A nanobody against an Agathobacter response regulator

The surface this nanobody covered, on a response regulator from Agathobacter, was made of helices and their neighbouring loops. It was rich in acidic and basic side chains, with hydrophobic ones scattered among them. Every structure here was computed, and every mutation's effect was inferred from those predictions rather than measured.

The target sequence: MRVLNIEDDTFKHNDICKALSGCGIKDIEWSNNLADGWKQIKNSIDSNNPYDLIITDMYYPDEPGGREEQSGDVLIDRVIKNKITIPVILCSSVNLKYPEIYGCVYYSRERNWEADMQKLVNSLVAG

The starting nanobody: QVQLVESGGGSAQPGGSLRLSCAVSGSTSNIYLMGWFRQAPGKQRELVARILSIGDRTNYADSVKGRFTISRDNGWNTVYLQSNSLKPEDSAVYYCNVRALGERPGDEDTYWGQGTQVTVSS

Co-folded model of the target and the binder:
């Protein structure tokens, strides 16, 4: 399973990698901004080796080195509008409902968000 | 091709309001995102607000949250920015921005208006 995580916080990225390792997932690519993450998604499709899962935060820069923006909304909109069928999980520090995508994880160090993430990922693997 | 015409800029006093409009003409069927950016002299252009096609979700810069409201008509032919409780630091050229799907899968076309000046007196 190839996973792309779009996240500008290194500690949160490492936390997500650790949770996915618990599901036996080791092929995790990382992008810290919208422009690069979108380019990686496009390149994966164009090379006939698409990601099997996209995990995105809500807030990260639109461009490398930019200010944090609500870029997760734009990423999701692009995926849907381009009819990309790769499942998307929004992993956000705000407890959001996002019915247009595969799932949401409320990320908080005061709760077992790892179990929520692992449940969503295991459901994809089980088919 | 898409053309953008902004209106509604001008002068305001602190605490006042302005309603910016951006009329969109041409081929609008591929438009999925509209927004407003602003640029003050010597500053980088910054996002003010945008509205997405999915669920009419909106994004706002922290500096305008609770004061500015973005909206659109049902046909994506006009986007509005209702700018309330204006401050001198809101003075800038405001640009309408439209994003549309390009001809090739994954490509995007981006269109910018000419800009409309907003000046808030100190």
């Amino acid at each position: 399973m190839r996973v792309l995580n779009i996240e500008d916080d290194t500690f949160k990225h490492n936390d997500i990698c650790k949770a996915l390792s618990g599901c036996g997932i080791k092929d995790i690519e990382w992008s810290n901004n919208l422009a690069d993450g979108w380019k990686q998604i496009k390149n994966s499709i164009d090379s006939n080796n698409p990601y099997d899962l996209i995990i995105t935060d809500m807030y990260y820069p639109d461009e490398p080195g930019g200010r944090e923006e609500q870029s997760g909304d734009v990423l999701i909109d692009r995926v849907i509008k381009n009819k990309i069928t790769i499942p998307v999980i929004l992993c956000s520090s705000v407890n959001l409902k996002y019915p247009e995508i595969y799932g949401c994880v409320y990320y908080s160090r005061e709760r077992n968000w790892e179990a929520d993430m692992q449940k969503l990922v295991n459901s994809l693997v089980a088919g | 091709q898409v053309q953008l015409v902004e209106s509604g800029g001008g002068s305001a006093q602190p605490g006042g309001s302005l309603r910016l409009s951006c009329a969109v003409s041409g081929s609008t069927s591929n438009i999925y995102l509209m927004g407003w950016f602003r640029q003050a002299p010597g500053k980088q252009r910054e996002l003010v607000a945008r509205i997405l096609s999915i669920g009419d979700r909106t994004n706002y810069a922290d500096s305008v949250k609770g004061r500015f409201t973005i909206s659109r008509d049902n046909g994506w032919n006009t986007v509005y920015l209702q700018s309330n409780s204006l401050k001198p630091e809101d003075s800038a050229v405001y640009y309408c921005n439209v994003r549309a799907l390009g001809e090739r899968p994954g490509d995007e076309d981006t269109y910018w208006g000419q800009g409309t000046q907003v000046t808030v007196s100190s």

At the centre of the site lay the target helix carrying D73, V74, D77, R78 and K81, met by binder residues from all three CDR loops. On one side, the binder's CDR2 reached the target's Y98 and E100. On another, CDR3 reached the target's W38 and K42, while framework residues touched its R67 and E69. Each variant was built on the best design so far, which we'll call the template.

1. Against the target, the E108→L variant was predicted to perform worse than the template. In CDR3, E108 had formed a salt bridge with the target's R78, and with leucine there the complex could not be modelled reliably. In this sequence, the acid was probably needed to offset that arginine's charge. The starting design remained the template.

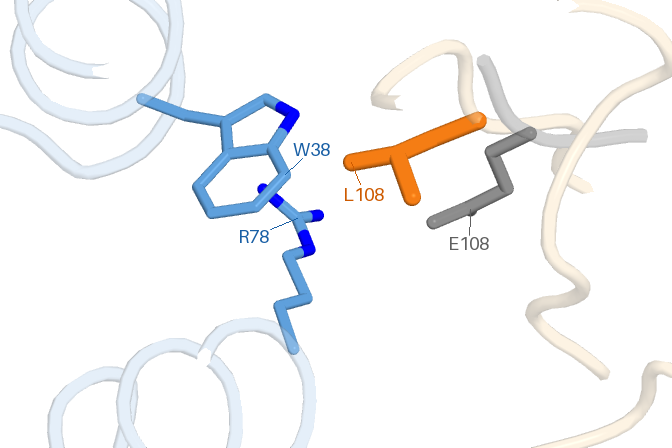
E108→L beside the target's W38 and R78, with the old side chain in gray, the new one in orange and target residues in blue. Only one of the repeated predictions is pictured each time, with dashes for its possible hydrogen bonds; the description keeps to bonds found in a majority of the models.

2. The S53→H/I54→L variant looked, in the model, like a worse binder than the template. In CDR2, S53 had hydrogen-bonded to the target's D77, while I54 had rested against its D77, I80 and E100. The variant found no convincing placement and was dropped. A bulky histidine may have crowded the helix, or leucine's different branching may have fitted poorly, but the two effects could not be separated.

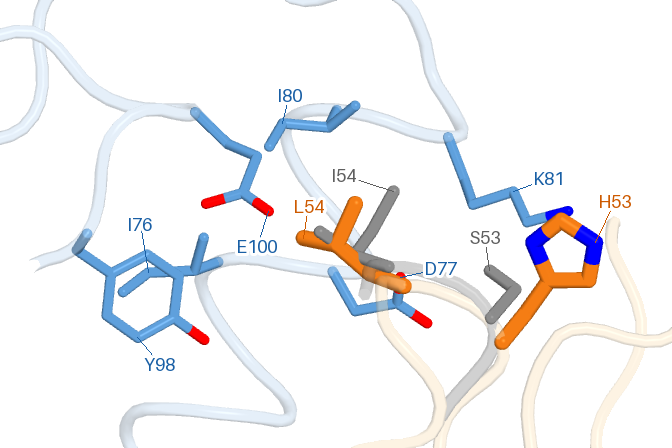
S53→H/I54→L with the target's D77, I80, K81 and E100.

3. D107→G was worth a look because it impaired predicted binding to the target. This CDR3 aspartate had paired with the target's K42, and after the mutation the binder's position became uncertain. Glycine removes the charge and also loosens the backbone, so either change could have unsettled the loop. The template kept D107.

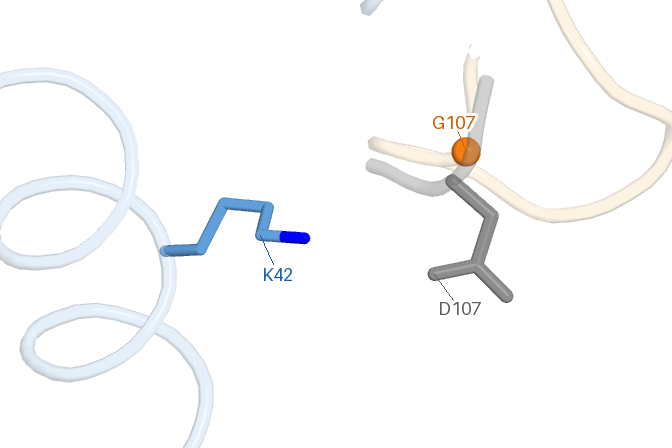
D107→G beside the target's K42.

4. According to the structural model, N59→D left binding about the same. In CDR2, N59 had touched the target's Q70 and hydrogen-bonded to its D73. Aspartate stayed against Q70 but bonded to that residue's backbone instead. Elsewhere, the binder's R50, R57 and R99 gained salt bridges to the target's E69, D73 and D62, respectively, while some CDR2 packing on the central helix disappeared. The gains and losses may have cancelled, and the mutation was not kept.

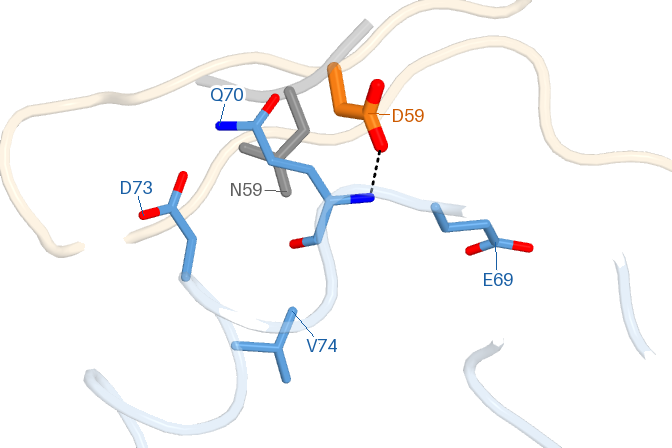
N59→D among the target's E69, Q70, D73 and V74.

5. The R99→E variant performed far better than the template in the prediction. The binder's R99, in CDR3, had sat close to the target's R78, positive against positive. Glutamate turned that repulsion into a salt bridge, which most likely explains the gain. Its neighbours changed partners too: the binder's E108 left R78 for the target's W38 and K42, the binder's D107 let go of K42, and its Y32 lost contact with the target's D77. This variant became the template.

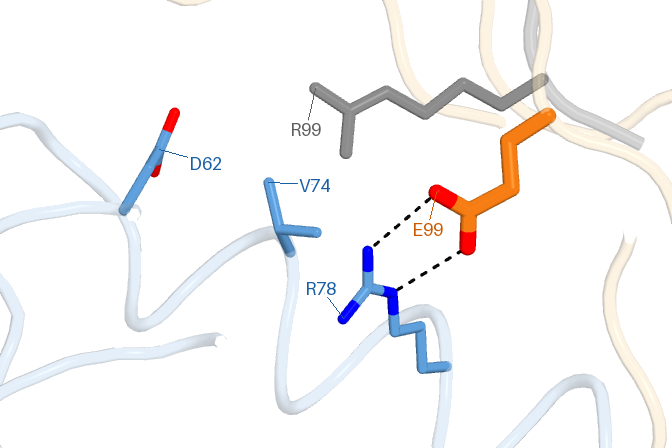
R99→E with the target's D62, V74 and R78.

6. The R57→D variant was modelled as a far worse binder than the template. From CDR2, R57 had lain against the target's Y98 and formed a salt bridge with its E100. With aspartate, no dependable complex emerged. A short acid would probably lose the contact with the aromatic ring and bring negative charge toward an already acidic patch. R57 stayed.

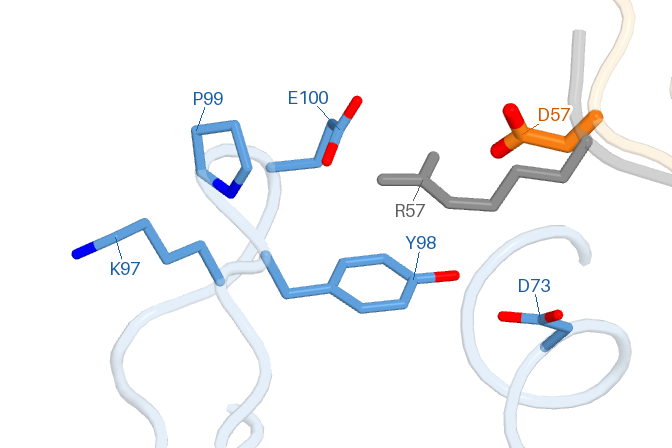
R57→D, laid onto the earlier design's pose, with the target's D73, Y98 and E100.

7. N59→H deserved a look because it weakened computed binding. Like asparagine, histidine at this CDR2 position touched the target's Q70 and hydrogen-bonded to its D73, and it added packing against D73, so the local contacts did not explain the result. Farther off, the binder's E46, L47 and R50 lost their respective contacts with the target's R67, E69 and V74. Perhaps the larger ring nudged that edge of the nanobody away. The template was unchanged.

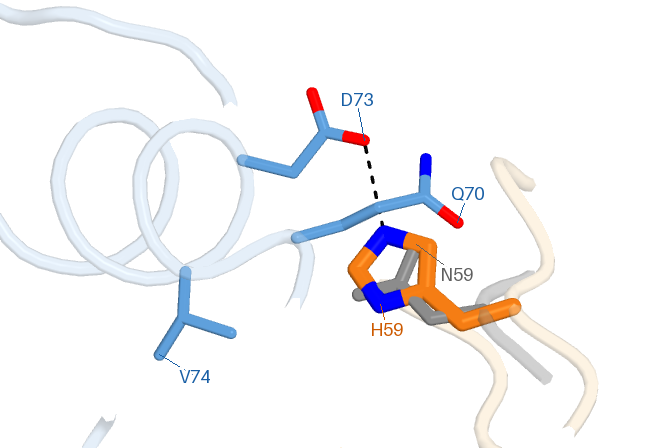
N59→H beside the target's Q70, D73 and V74.

8. According to the model, L101→Q decreased binding to the target. L101, in CDR3, had leaned on the target's K81, whereas glutamine only grazed its N82. New hydrogen bonds appeared elsewhere, but the binder's S53 lost a backbone hydrogen bond to the target's D77, and its E108 lost packing on the target's W38. Lysine has a long hydrocarbon stem, which plausibly suited leucine better than a polar amide. Leucine was retained.

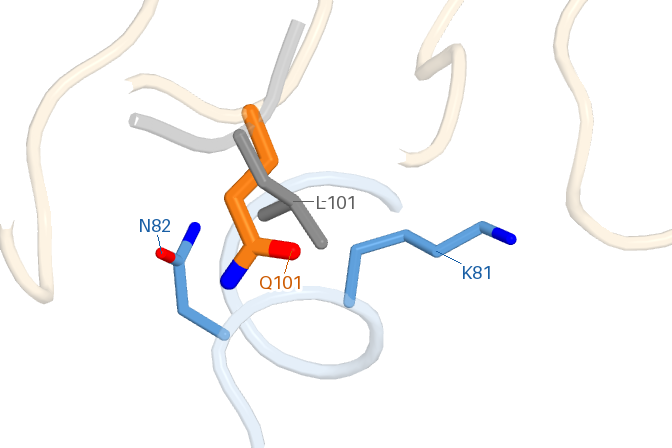
L101→Q next to the target's K81 and N82.

9. Against the target, the E108→D variant was predicted to perform better than the template. The CDR3 glutamate had been contacting the target's W38 and K42. The shorter aspartate gave those up for a hydrogen bond to the target's N82, and the binder's R104 gained a salt bridge with the target's D46. With the binder's E99 now serving the target's R78, the loop may have been free to settle more comfortably, although this exchange of contacts was not an obvious gain. The mutation was carried forward.

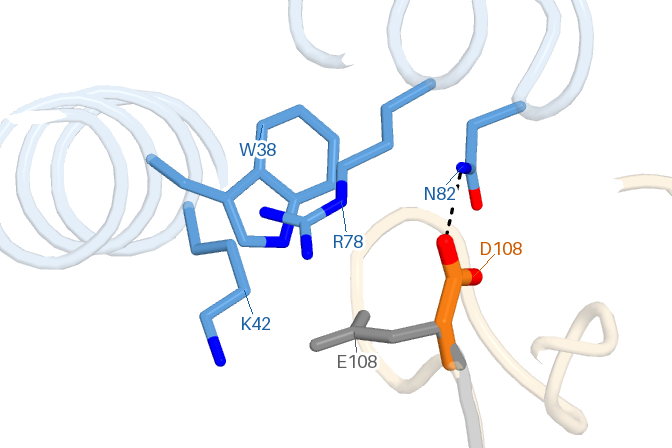
E108→D among the target's W38, K42, R78 and N82.

10. The R57→G variant looked like a far worse binder than the template in the prediction. Glycine left nothing to replace the CDR2 arginine's contacts with the target's Y98 and E100, and the binder could not be placed with confidence. Since glycine adds no negative charge, the simplest reading of both mutations here was that the arginine itself mattered. It stayed in the template.

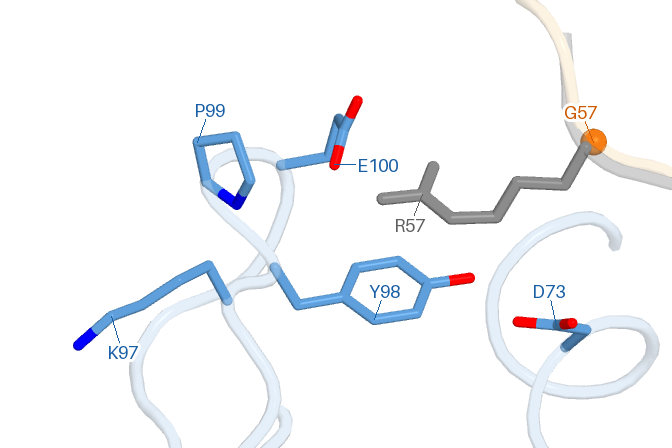
R57→G, laid onto the earlier design's pose, with the target's D73, Y98 and E100.

11. L52→M was worth examining because it hardly moved predicted binding. In CDR2, leucine had covered the target's D73, V74 and D77, and methionine kept the aspartates but missed V74. The binder's L33 also lost V74, and its R104 parted from the target's D46. A flexible hydrophobic chain of similar size seemed an adequate substitute, but it offered no advantage, so L52 remained.

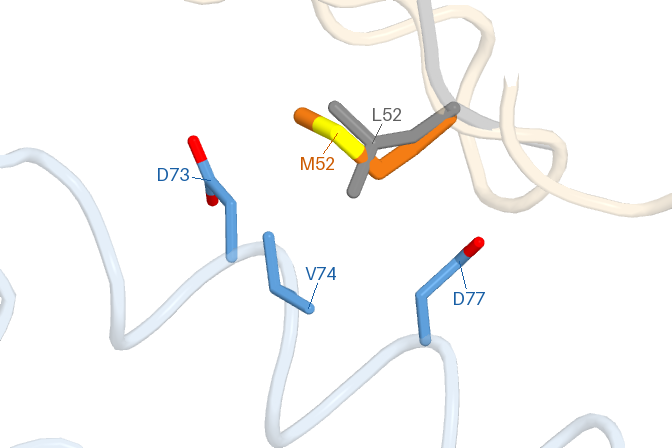
L52→M against the target's D73, V74 and D77.

12. According to the structural model, I54→R greatly decreased binding. This CDR2 isoleucine had nestled among the target's D77, I80, K81 and E100, with a backbone hydrogen bond to D77. The arginine variant had no trustworthy bound arrangement. Despite the nearby acids, the spot probably called for a compact hydrophobic group, and a long cation may have been crowded there or repelled by K81. The variant was set aside.

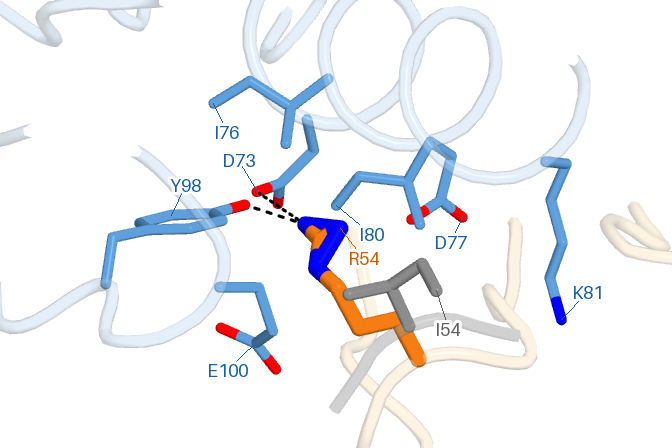
I54→R surrounded by the target's D77, I80, K81 and E100.

13. The L33→T/L101→P variant was computed to perform far worse than the template. L33, in CDR1, had touched the target's V74, and L101, in CDR3, its K81 and N82. The new complex was too uncertain to read. Threonine offers less hydrophobic surface and proline constrains the backbone, so either or both could have been responsible. Both leucines stayed.

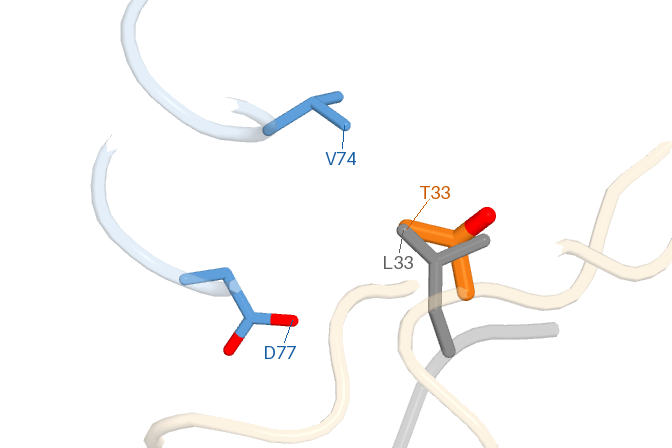
L33→T beside the target's V74 and D77.

14. The R50→H variant looked, by prediction, like a far worse binder than the template. At the start of CDR2, R50 had formed a salt bridge with the target's D62 while lying against its V74. Histidine is shorter and mostly uncharged, so it probably could not do both jobs. The model settled on no clear binding mode, and the mutation was discarded.

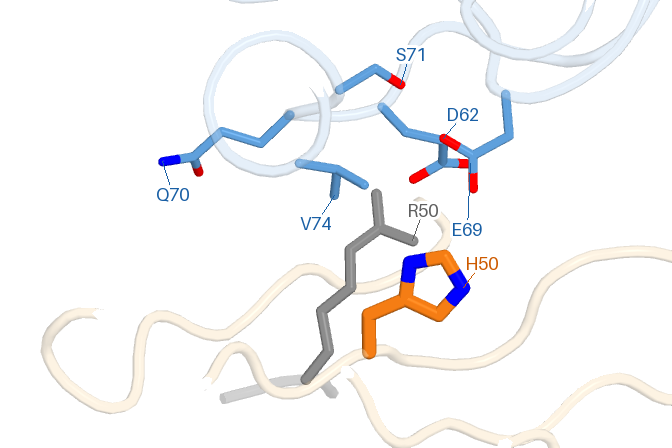
R50→H with the target's D62, E69 and V74.

15. R50→Y merited a look because it severely impaired modelled binding. Again, no reliable structure showed what replaced the arginine's contacts with the target's D62 and V74. Tyrosine offers plenty of surface for packing but no positive charge. Together with the histidine result, this suggested that a ring could not stand in for arginine's charge and flexible reach. The template kept R50.

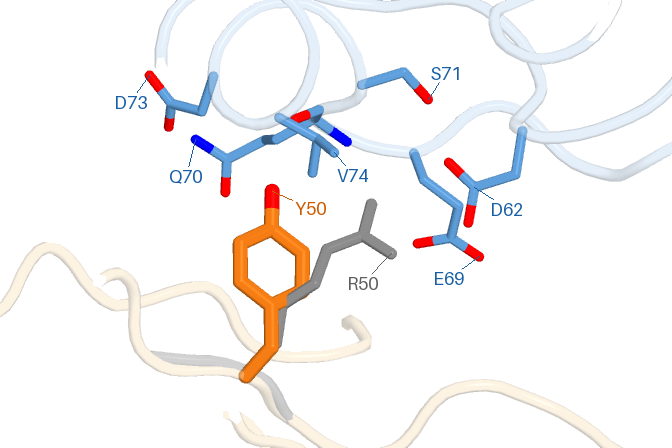
R50→Y, laid onto the earlier design's pose, with the target's D62, E69 and V74.

16. According to the model, G106→I/D108→L increased binding to the target. Both CDR3 positions had hydrogen-bonded to the target's N82, glycine through its backbone. Now I106 lay against the target's K42, I45 and I84, and L108 against its W38 and R78. Burying more hydrophobic surface probably helped, though neither mutation could be credited alone. Leucine at 108 had hurt the starting design, but here it had I106 nearby and E99 to pair with the target's R78. This variant became the template.

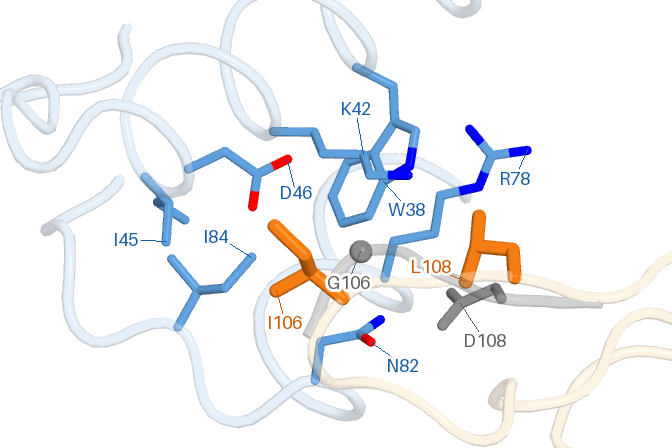
G106→I/D108→L among the target's W38, K42, I45, R78, N82 and I84.

That variant was the best design overall. It differed from the start by R99→E/G106→I/E108→L and was predicted to bind far better, with a confidently modelled interface.

Its sequence: QVQLVESGGGSAQPGGSLRLSCAVSGSTSNIYLMGWFRQAPGKQRELVARILSIGDRTNYADSVKGRFTISRDNGWNTVYLQSNSLKPEDSAVYYCNVEALGERPIDLDTYWGQGTQVTVSS

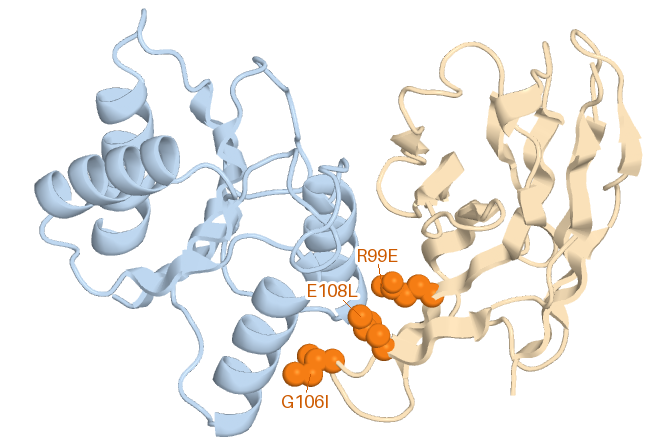
The whole final complex, with the target in pale blue, the binder in pale orange and the side chains that differ from the start as orange spheres.

So what did this target want from a binder? Above all, the predictions favored matched charges: an acid at binder position 99 facing the target's R78, and arginines at 50 and 57 reaching its D62 and E100. They also favored aspartate over glycine at binder position 107, which paired with the target's K42 in both the starting and final designs.

Around those charges, they favored hydrophobic side chains that fitted: the binder's I54 by the target's I80, L101 by its K81 and, with E99 in place, the I106 and L108 pair over its W38, I45 and I84. Binder position 52 accepted leucine or methionine, and 59 accepted asparagine or aspartate. The changes to avoid, by these predictions, were replacing either CDR2 arginine, putting arginine at 54 or 99, placing histidine at 59 or glutamine at 101, and leaving the target's R78 without an acidic partner.